# Reading a nanobody interface, one candidate at a time

The target is an LTD domain-containing protein from Schleiferiaceae, possibly a single domain of it. The binder is a 118-residue nanobody.

Target sequence: MKIATASLIALIALSSCLKDRKLPIDQGTNPPPPPVRDTVSLLQSNTLRINELVASSSNLSDEFGQNSDWVEIFNPSNTSWVKVTAGKTFLSDSKGNPTKYAFTRDWYIPPRGFLIVFCNSRSSEGQFINTSFGLSSAGEDFVISFQESPSSPLVRVDEMSYAPYDFTKSIGLRPDGTGTTYYEMVMTPNAPNQ

Starting nanobody: QVQLQESGGGLVQAGGSLRLSCAASAAGLIINYMGWYRQAPGKERAAAAAAFSDGDTDAADSVKGRFTISRDNAKNTVYLQMNSLKPEDTAVYYCAAAVNSLVPLFYWGQGTQVTVSS

Predicted complex (target, then binder):
Amino acid sequence: MKIATASLIALIALSSCLKDRKLPIDQGTNPPPPPVRDTVSLLQSNTLRINELVASSSNLSDEFGQNSDWVEIFNPSNTSWVKVTAGKTFLSDSKGNPTKYAFTRDWYIPPRGFLIVFCNSRSSEGQFINTSFGLSSAGEDFVISFQESPSSPLVRVDEMSYAPYDFTKSIGLRPDGTGTTYYEMVMTPNAPNQ
Amino acid sequence: QVQLQESGGGLVQAGGSLRLSCAASAAGLIINYMGWYRQAPGKERAAAAAAFSDGDTDAADSVKGRFTISRDNAKNTVYLQMNSLKPEDTAVYYCAAAVNSLVPLFYWGQGTQVTVSS
Repeated sequence: MKIATASLIALIALSSCLKDRKLPIDQGTNPPPPPVRDTVSLLQSNTLRINELVASSSNLSDEFGQNSDWVEIFNPSNTSWVKVTAGKTFLSDSKGNPTKYAFTRDWYIPPRGFLIVFCNSRSSEGQFINTSFGLSSAGEDFVISFQESPSSPLVRVDEMSYAPYDFTKSIGLRPDGTGTTYYEMVMTPNAPNQ
Repeated sequence: QVQLQESGGGLVQAGGSLRLSCAASAAGLIINYMGWYRQAPGKERAAAAAAFSDGDTDAADSVKGRFTISRDNAKNTVYLQMNSLKPEDTAVYYCAAAVNSLVPLFYWGQGTQVTVSS
């Protein structure tokens, strides 16, 4: 008696009200809106940094329930947001093939913010970023590159090479985004390197 | 996980003032950014003002000098003081928050209508 009719009317009414405004469909997501500060969308050398990398024995589960290799990308700006533009921003595990994975979505990284990328060969961007490649525990490269248009020069935003290391640890820059020497450290995804 | 609740919208005459509030419930998450966005009829949602966890703030050029954002980090609450309102400020105002996660994640309030009559 007291149950179904009120619930149905409430659902219909809520549906009508929600049509009059934009639904917050993507709660807990990274896409924009852009921040009020200047957003850097023309990426140059060091606009983003390869801050921390885990090539084996990962401590993070991807959105597929697997513990996967990951890289932490860092925005070293104290004031600017960085836009990672779909189709213009690339990741690779090879300096000789810097455009192996193209971003398919826009991502925004706040000042001093982090963006974790799973290198799990799933080639998708859903809740997280999943590249088309994995990382070798025998060592290789990681490259962030950018190209404003197909006729523009490719910019190497940041790149590094690594050798086998203690795989109970990560390798990273210390302090965050500083220099080019990578140190073995405790894994600190989405947090300052220690 | 993160829920945002706006208040303070309404109808105001041109030249008047309004103060918007947005409270965030974060359940143990660190909110490193809170901001106000607005969407005028027929337009895309655009940033109006932002407050960062370190106390820094910023505002869009179109509202600088008229809108002031402040943040109470202990309460996870951001305020937007809107002065010298113009009819072009008419919009739905949304609170947004960015949370440190494996990627920066944005959460949105449901919006509050601000209408500035001439």

The site combines target strands spanning Trp107 to Phe118 with neighbouring loops, including a proline-rich stretch from Pro31 to Pro35. The nanobody approaches mainly through its CDR3 loop. Numbering runs sequentially along each chain, without an antibody scheme.

Every structure and binding outcome here is a computer prediction, and none has been measured. Each candidate is compared with the baseline, the best design up to that point.

## Candidate 1: Leu102Met and Leu105Asn

Together, these CDR3 mutations are predicted to reduce binding. The binder's Leu102 sits among the target's hydrophobic Leu60, Ile116, Phe118 and Phe128, while its Leu105 rests on the target's Gly28 and Thr29. The variant has no reliable pose. Methionine's flexibility or asparagine's polarity could each be responsible.

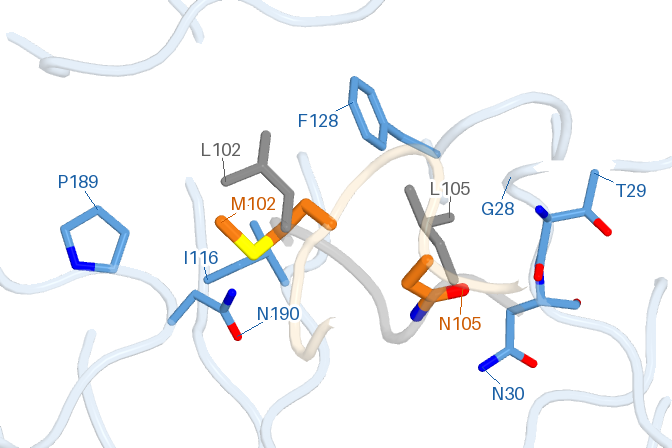
Leu102Met and Leu105Asn overlaid on the baseline pose near the target's Ile116, Phe128, Gly28 and Thr29, with old side chains gray, new ones orange and target residues blue. Only one of the repeated predictions is pictured each time, with dashes for its possible hydrogen bonds; the text goes by what most predictions agree on, which may be fewer bonds.

## Candidate 2: Ser101Asn and Leu102Ser

Once this pair is introduced, the modelled interaction weakens. The binder's Ser101 hydrogen-bonds through its backbone to the target's Asn190, which asparagine could in principle also do. Serine at 102, however, is too small and polar to cover the hydrophobic patch. That is the likelier cost, though no dependable structure confirms it.

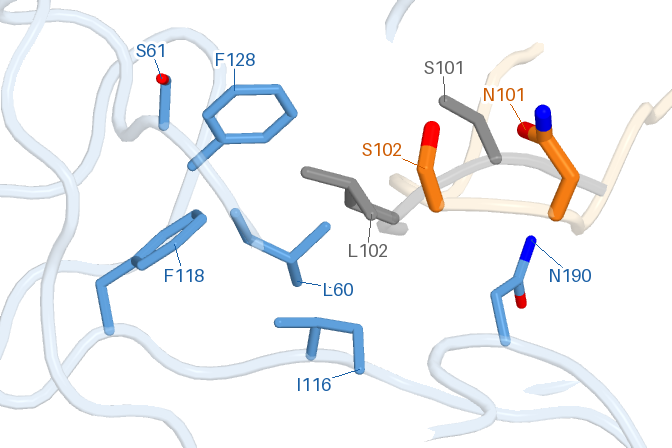
Ser101Asn and Leu102Ser overlaid on the baseline pose beside the target's Ile116, Phe118 and Asn190.

## Candidate 3: Leu102Phe

Predicted binding after Leu102Phe is stronger. Phenylalanine keeps leucine's hydrophobic partners and its backbone hydrogen bond with the target's Ile116. Nearby, the binder's Val103 and Phe106 pick up the target's Ile129 and Pro33, respectively. The ring plausibly fills the patch better than leucine does, and this becomes the baseline.

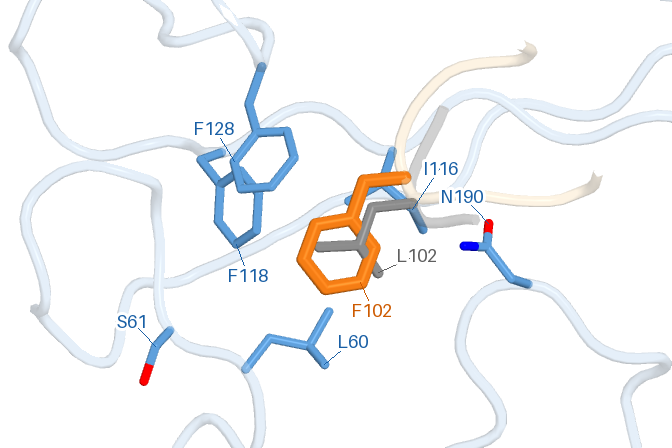
Leu102Phe among the target's Leu60, Ile116, Phe118 and Phe128.

## Candidate 4: Leu105Tyr and Phe106Ala

Where these CDR3 mutations are made, computed affinity falls steeply. The binder's Phe106 lies against the target's Asn30, Pro32, Pro33 and Trp81, and its backbone bonds to the target's Thr29. Aromatic rings stack well on proline, so trimming this one to a methyl group probably costs packing. Tyrosine at 105 may also crowd the target's Gly28 and Thr29, but the variant cannot be placed with confidence.

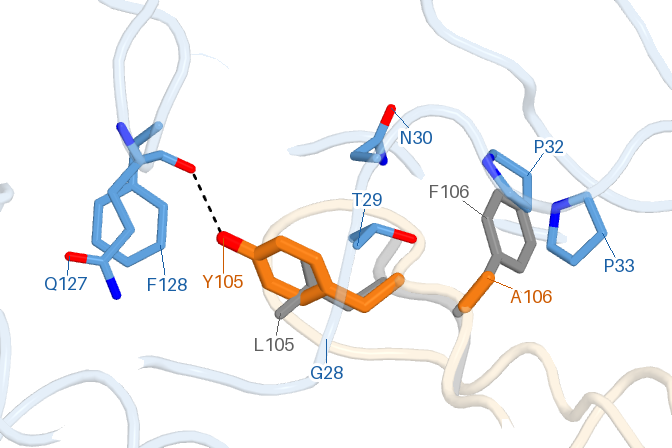
Leu105Tyr and Phe106Ala near the target's Gly28, Thr29, Pro32 and Pro33.

## Candidate 5: Asp58Tyr and Phe102Leu

This variant is expected to lose affinity, and its pose is uncertain. The binder's Asp58, in CDR2, has no consistent target contact in the baseline. Restoring leucine at 102 undoes the gain from candidate 3 and could account for the loss, leaving the tyrosine's effect unknown.

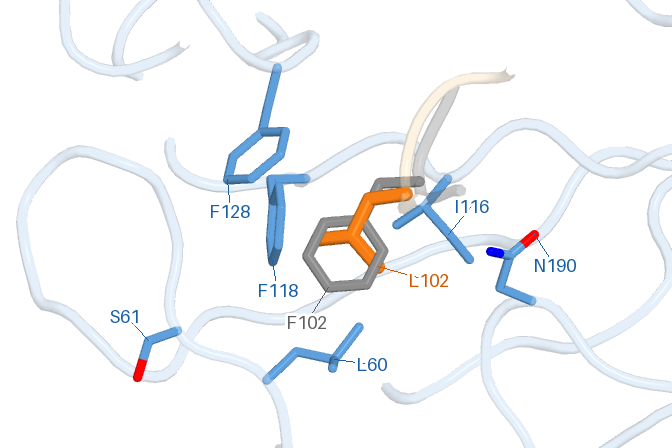
Phe102Leu beside the target's Leu60, Ile116, Phe118 and Phe128.

## Candidate 6: Asn100Val and Pro104Leu

These CDR3 mutations yield a far looser binder in the prediction. The binder's Asn100 touches the target's Asn190, while its Pro104 meets the target's Pro110 and makes a backbone hydrogen bond to Asn30. No trustworthy pose emerges. Proline restricts backbone rotation, so replacing it may unsettle the loop, although the valine could contribute too.

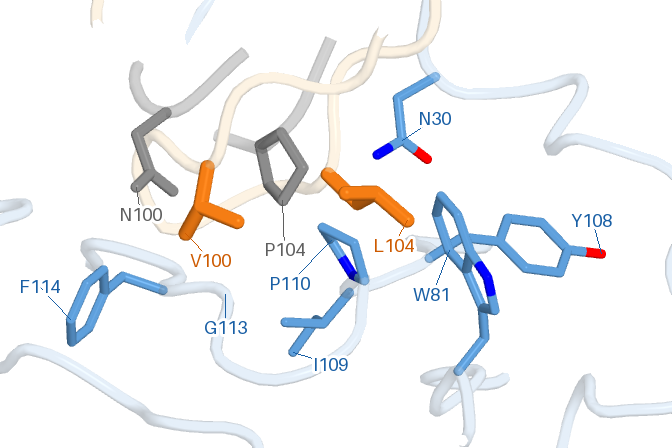
Asn100Val and Pro104Leu overlaid on the baseline pose near the target's Asn30, Pro110 and Phe114.

## Candidate 7: Phe102Tyr and Phe106Trp

The predicted effect of enlarging both aromatics is to reduce binding. Tyrosine brings a hydroxyl to the target's hydrophobic patch around Phe118, and tryptophan asks for more room between the target's prolines and Trp81. Either could fit poorly, and the model is too uncertain to say which.

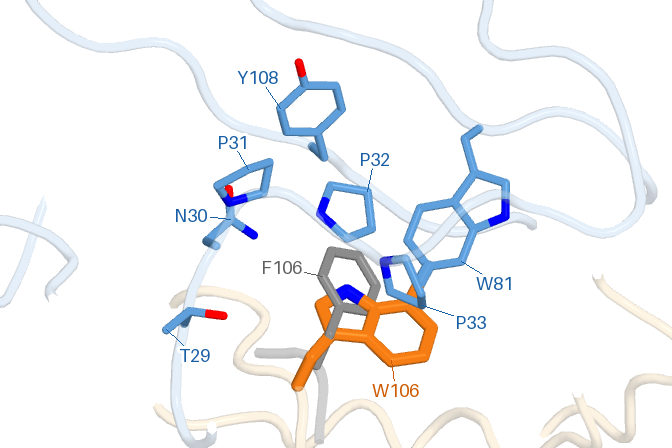
Phe106Trp beside the target's Pro32, Pro33 and Trp81.

## Candidate 8: Phe102Trp and Pro104Ala

With these mutations in place, the computed interaction weakens greatly, and no firm pose is found. Tryptophan may overfill the patch that suits the binder's Phe102. Alanine gives up the proline ring that meets the target's Pro110. As in candidate 6, a large loss accompanies the removal of Pro104, again alongside another mutation.

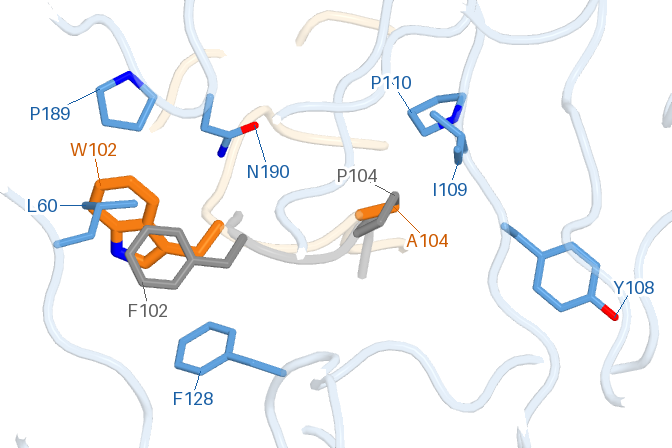
Phe102Trp and Pro104Ala near the target's Leu60, Phe128 and Pro110.

## Candidate 9: Asp58Phe

Modelled binding after Asp58Phe is weaker. The binder's aspartate has no stable partner on the target here, and the variant's placement is unreliable, so contacts do not explain the result. A residue can evidently matter without a visible contact.

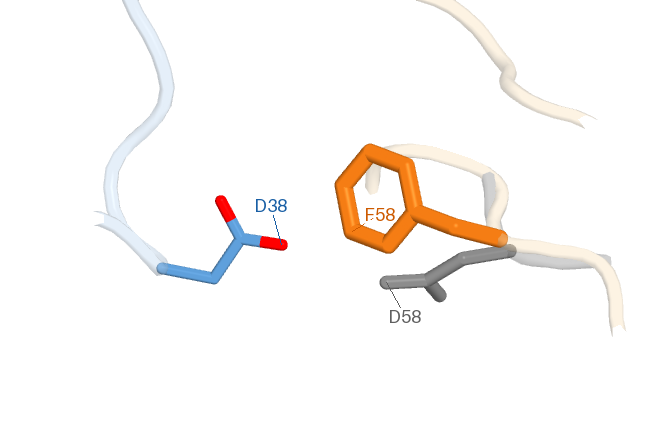
Asp58Phe overlaid on the baseline pose near the target's Asp38.

## Candidate 10: Ser101Thr and Phe106Tyr

With this pair, predicted affinity slips. The binder's Ser101 only grazes the target's Asn190, and threonine adds a branch right beside residue 102. Tyrosine keeps a ring for the target's prolines and Trp81 but adds a hydroxyl. Lacking a credible structure, we cannot assign the loss to either mutation.

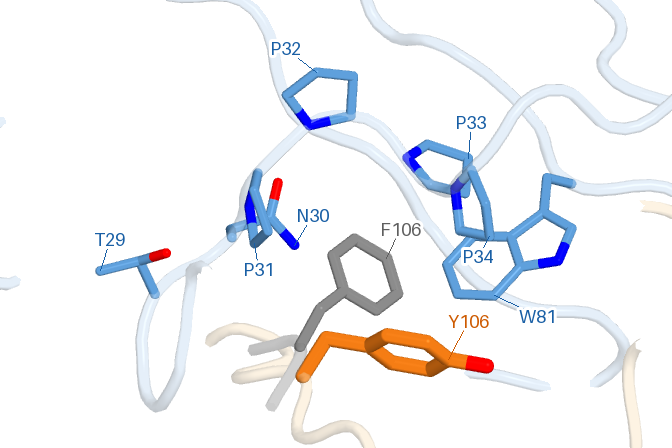
Phe106Tyr beside the target's Thr29, Pro32, Pro33 and Trp81.

## Candidate 11: Asp56Ser and Phe102Ile

This variant is predicted to gain a great deal of affinity. In CDR2, position 56 merely trades a glancing contact with the target's Asn78 for one with Thr79. Ile102 retains phenylalanine's hydrophobic partners and the backbone bond to the target's Ile116. The binder's Phe52 gains the target's Thr79, its Asn100 gains Phe114, and its Val103 exchanges Ile129 for Phe128.

Isoleucine branches at the beta carbon and favors extended backbones, which may suit pairing with a target strand. Removing the charge at 56 could also help. Both mutations enter the baseline.

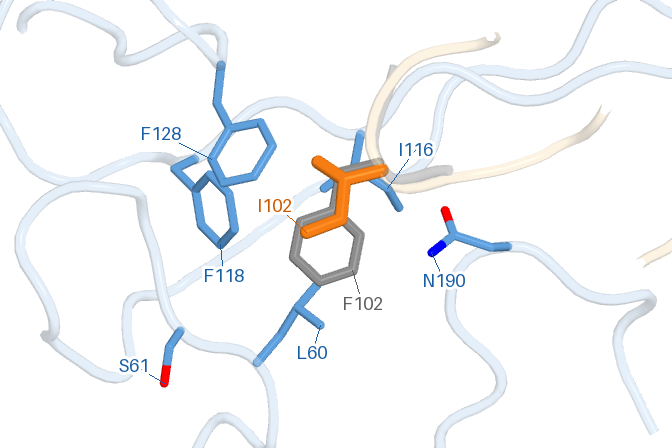
Phe102Ile among the target's Leu60, Ile116, Phe118 and Phe128.

## Candidate 12: Pro104Leu and Tyr107Ser

Applied to this baseline, these CDR3 mutations give a much looser predicted binder, with no well-defined pose. The binder's Pro104 now nestles against the target's Pro110, Phe114 and Leu115, and its Tyr107 covers the target's Gln27 and Gly28. Losing the proline's shape is again a suspect, but so is losing the tyrosine's broad surface.

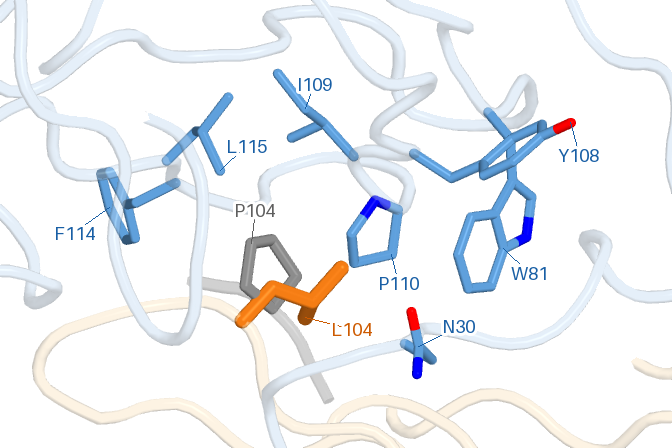
Pro104Leu near the target's Pro110, Phe114 and Leu115.

## Candidate 13: Asn32Pro and Asp54Thr

These mutations, in CDR1 and CDR2, reduce computed binding. The binder's Asn32 touches the target's Pro110 and hydrogen-bonds to the backbone of Arg112. Proline keeps the first contact and adds the target's Gly113, but loses the bond. Threonine at 54 gives up a hydrogen bond to the target's Asn78 and leans on Arg112 instead. New contacts elsewhere, with the target's Ile25 and Gly28, apparently fail to compensate.

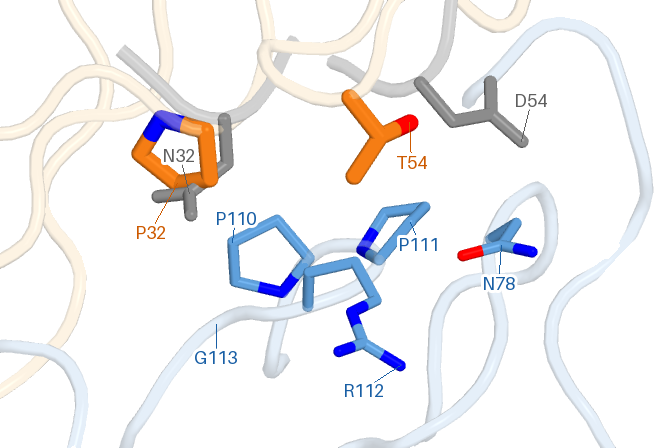
Asn32Pro and Asp54Thr near the target's Asn78, Pro110 and Arg112.

## Candidate 14: Asn32Arg

Once Asn32Arg is introduced, the predicted interaction weakens sharply. A long, positive side chain replaces the compact amide that bonds to the backbone of the target's Arg112. The resulting pose is doubtful, but crowding or charge repulsion is plausible. Both substitutions tried at 32 are consistent with asparagine's hydrogen bond being useful.

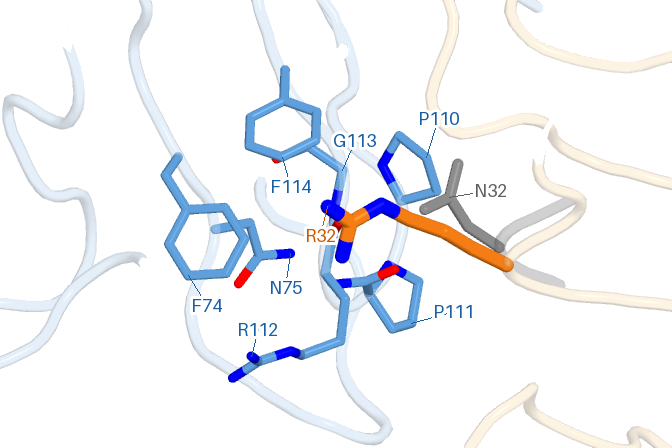
Asn32Arg overlaid on the baseline pose near the target's Pro110, Arg112 and Phe114.

## Candidate 15: Ile30Thr and Phe106Tyr

Binding after this pair is expected to be stronger. In CDR1, Thr30 lets go of the target's Pro192, which isoleucine touched. Tyr106 keeps phenylalanine's contacts with the target's Thr29, Pro31 and Trp81, extends over Pro32 and Pro33, and hydrogen-bonds to the backbone of the target's Tyr108.

That bond is an attractive explanation, yet the same tyrosine accompanied a loss in candidate 10, with a different partner mutation and baseline. Its own contribution remains unisolated. Both mutations are carried forward.

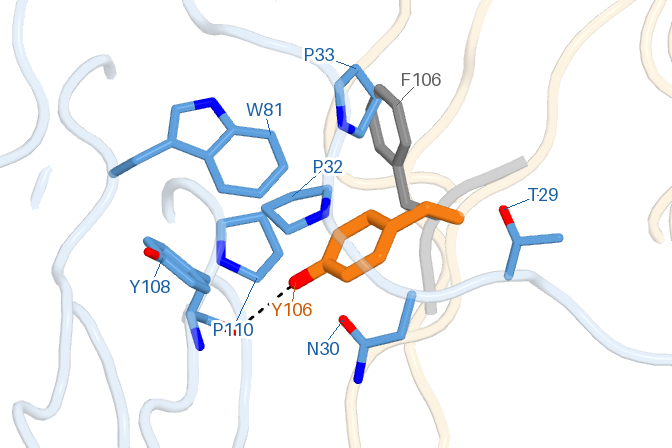
Phe106Tyr among the target's Pro32, Pro33, Trp81 and Tyr108.

## Candidate 16: Ala98Met

Where Ala98Met is made, modelled affinity drops a long way. The binder's Ala98, early in CDR3, fits against the target's Trp81 and Pro110. Methionine keeps only Pro110, and the whole pose shifts. Contacts appear with the target's Ile25 and Arg37, but the binder's Tyr106 loses its bond to the target's Tyr108, and its Phe52 leaves Thr79. The space seems too tight for a long side chain.

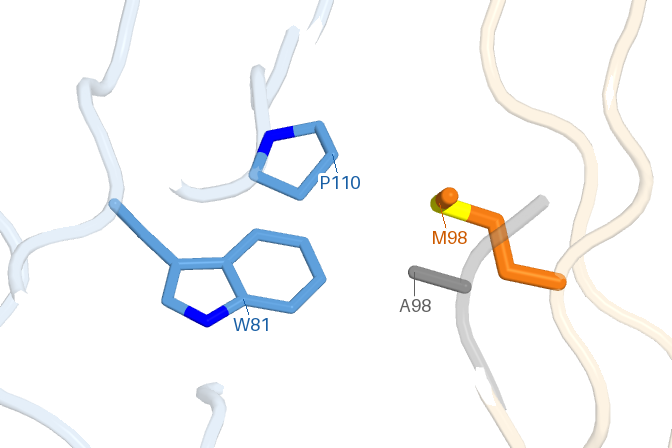
Ala98Met beside the target's Trp81 and Pro110.

## Candidate 17: Ile102Leu

The Ile102Leu variant is predicted to lose much affinity. Leucine keeps isoleucine's partners and even reaches the target's Leu60, which isoleucine misses in this baseline. The binder's Asn100 and Ser101 also gain backbone bonds to the target's Asn190, while its Phe52 loses Thr79 and its Ala98 loses Pro110.

Those contacts hardly explain so large a change. Still, this swap between isomers isolates position 102 and suggests that the location of the branch matters, perhaps by setting the backbone's shape.

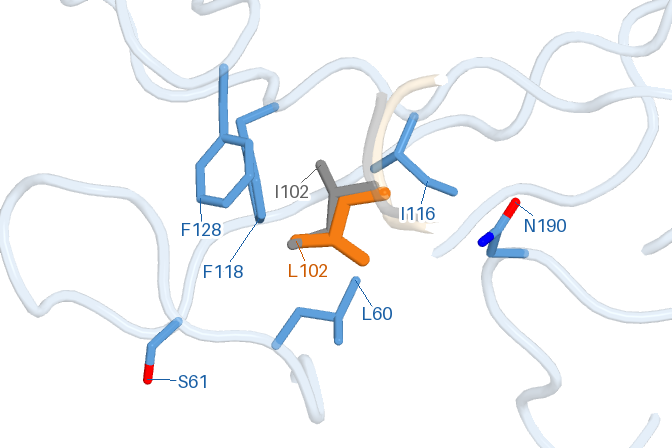
Ile102Leu among the target's Leu60, Ile116, Phe118 and Phe128.

## Candidate 18: Ala98Met and Ile102Glu

Together these mutations yield a far looser binder by prediction, and no convincing pose. Methionine at 98 is already costly alone. Glutamate would put a charge against the target's Ile116, Phe118 and Phe128, which is probably unfavorable, though its share cannot be separated.

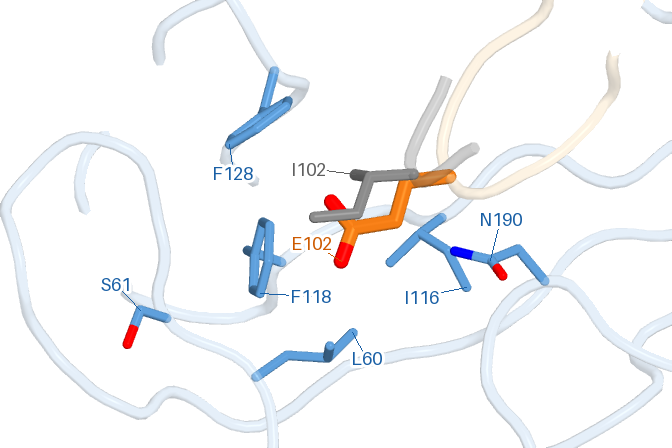
Ile102Glu overlaid on the baseline pose near the target's Ile116, Phe118 and Phe128.

## The resulting design

The best design is candidate 15, carrying Ile30Thr, Asp56Ser, Leu102Ile and Phe106Tyr relative to the start. It is predicted to bind far more strongly than the starting nanobody, and its interface is modelled with confidence.

Final nanobody: QVQLQESGGGLVQAGGSLRLSCAASAAGLTINYMGWYRQAPGKERAAAAAAFSDGSTDAADSVKGRFTISRDNAKNTVYLQMNSLKPEDTAVYYCAAAVNSIVPLYYWGQGTQVTVSS

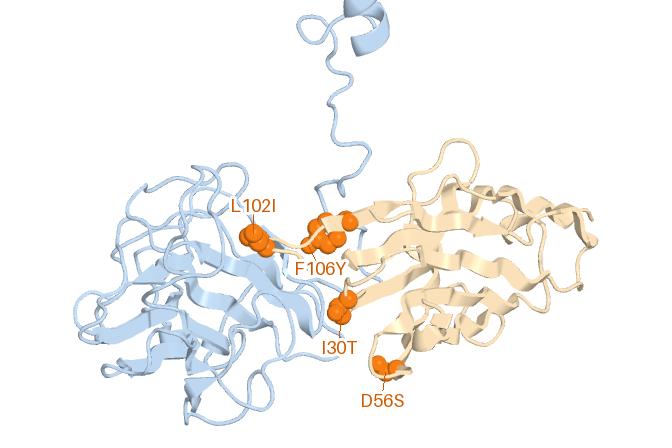
The final complex, with the target pale blue, the binder pale orange and side chains that differ from the start as orange spheres.

## What this target wants

The predictions favor a CDR3 that pairs backbone to backbone with the target's Ile116 and Thr29. At binder position 102, they favor a hydrophobic side chain against the target's Ile116, Phe118 and Phe128. Isoleucine and phenylalanine each beat leucine in single swaps, and isoleucine appears in the best design. Position 106 appears to need phenylalanine or tyrosine against the target's prolines and Trp81.

Around these anchors, the predictions favor a small Ala98, a hydrogen-bonding Asn32 and the rigid Pro104, although that proline is never changed alone. They also favor keeping Asp58, which in the final model joins the binder's Asp61 in forming salt bridges to the target's Arg37.

The changes to avoid, by these predictions, are bulk at 98, arginine at 32, aromatics at 58 and, less certainly, polar, charged or oversized side chains at 102. Fit appears to matter more than added contacts.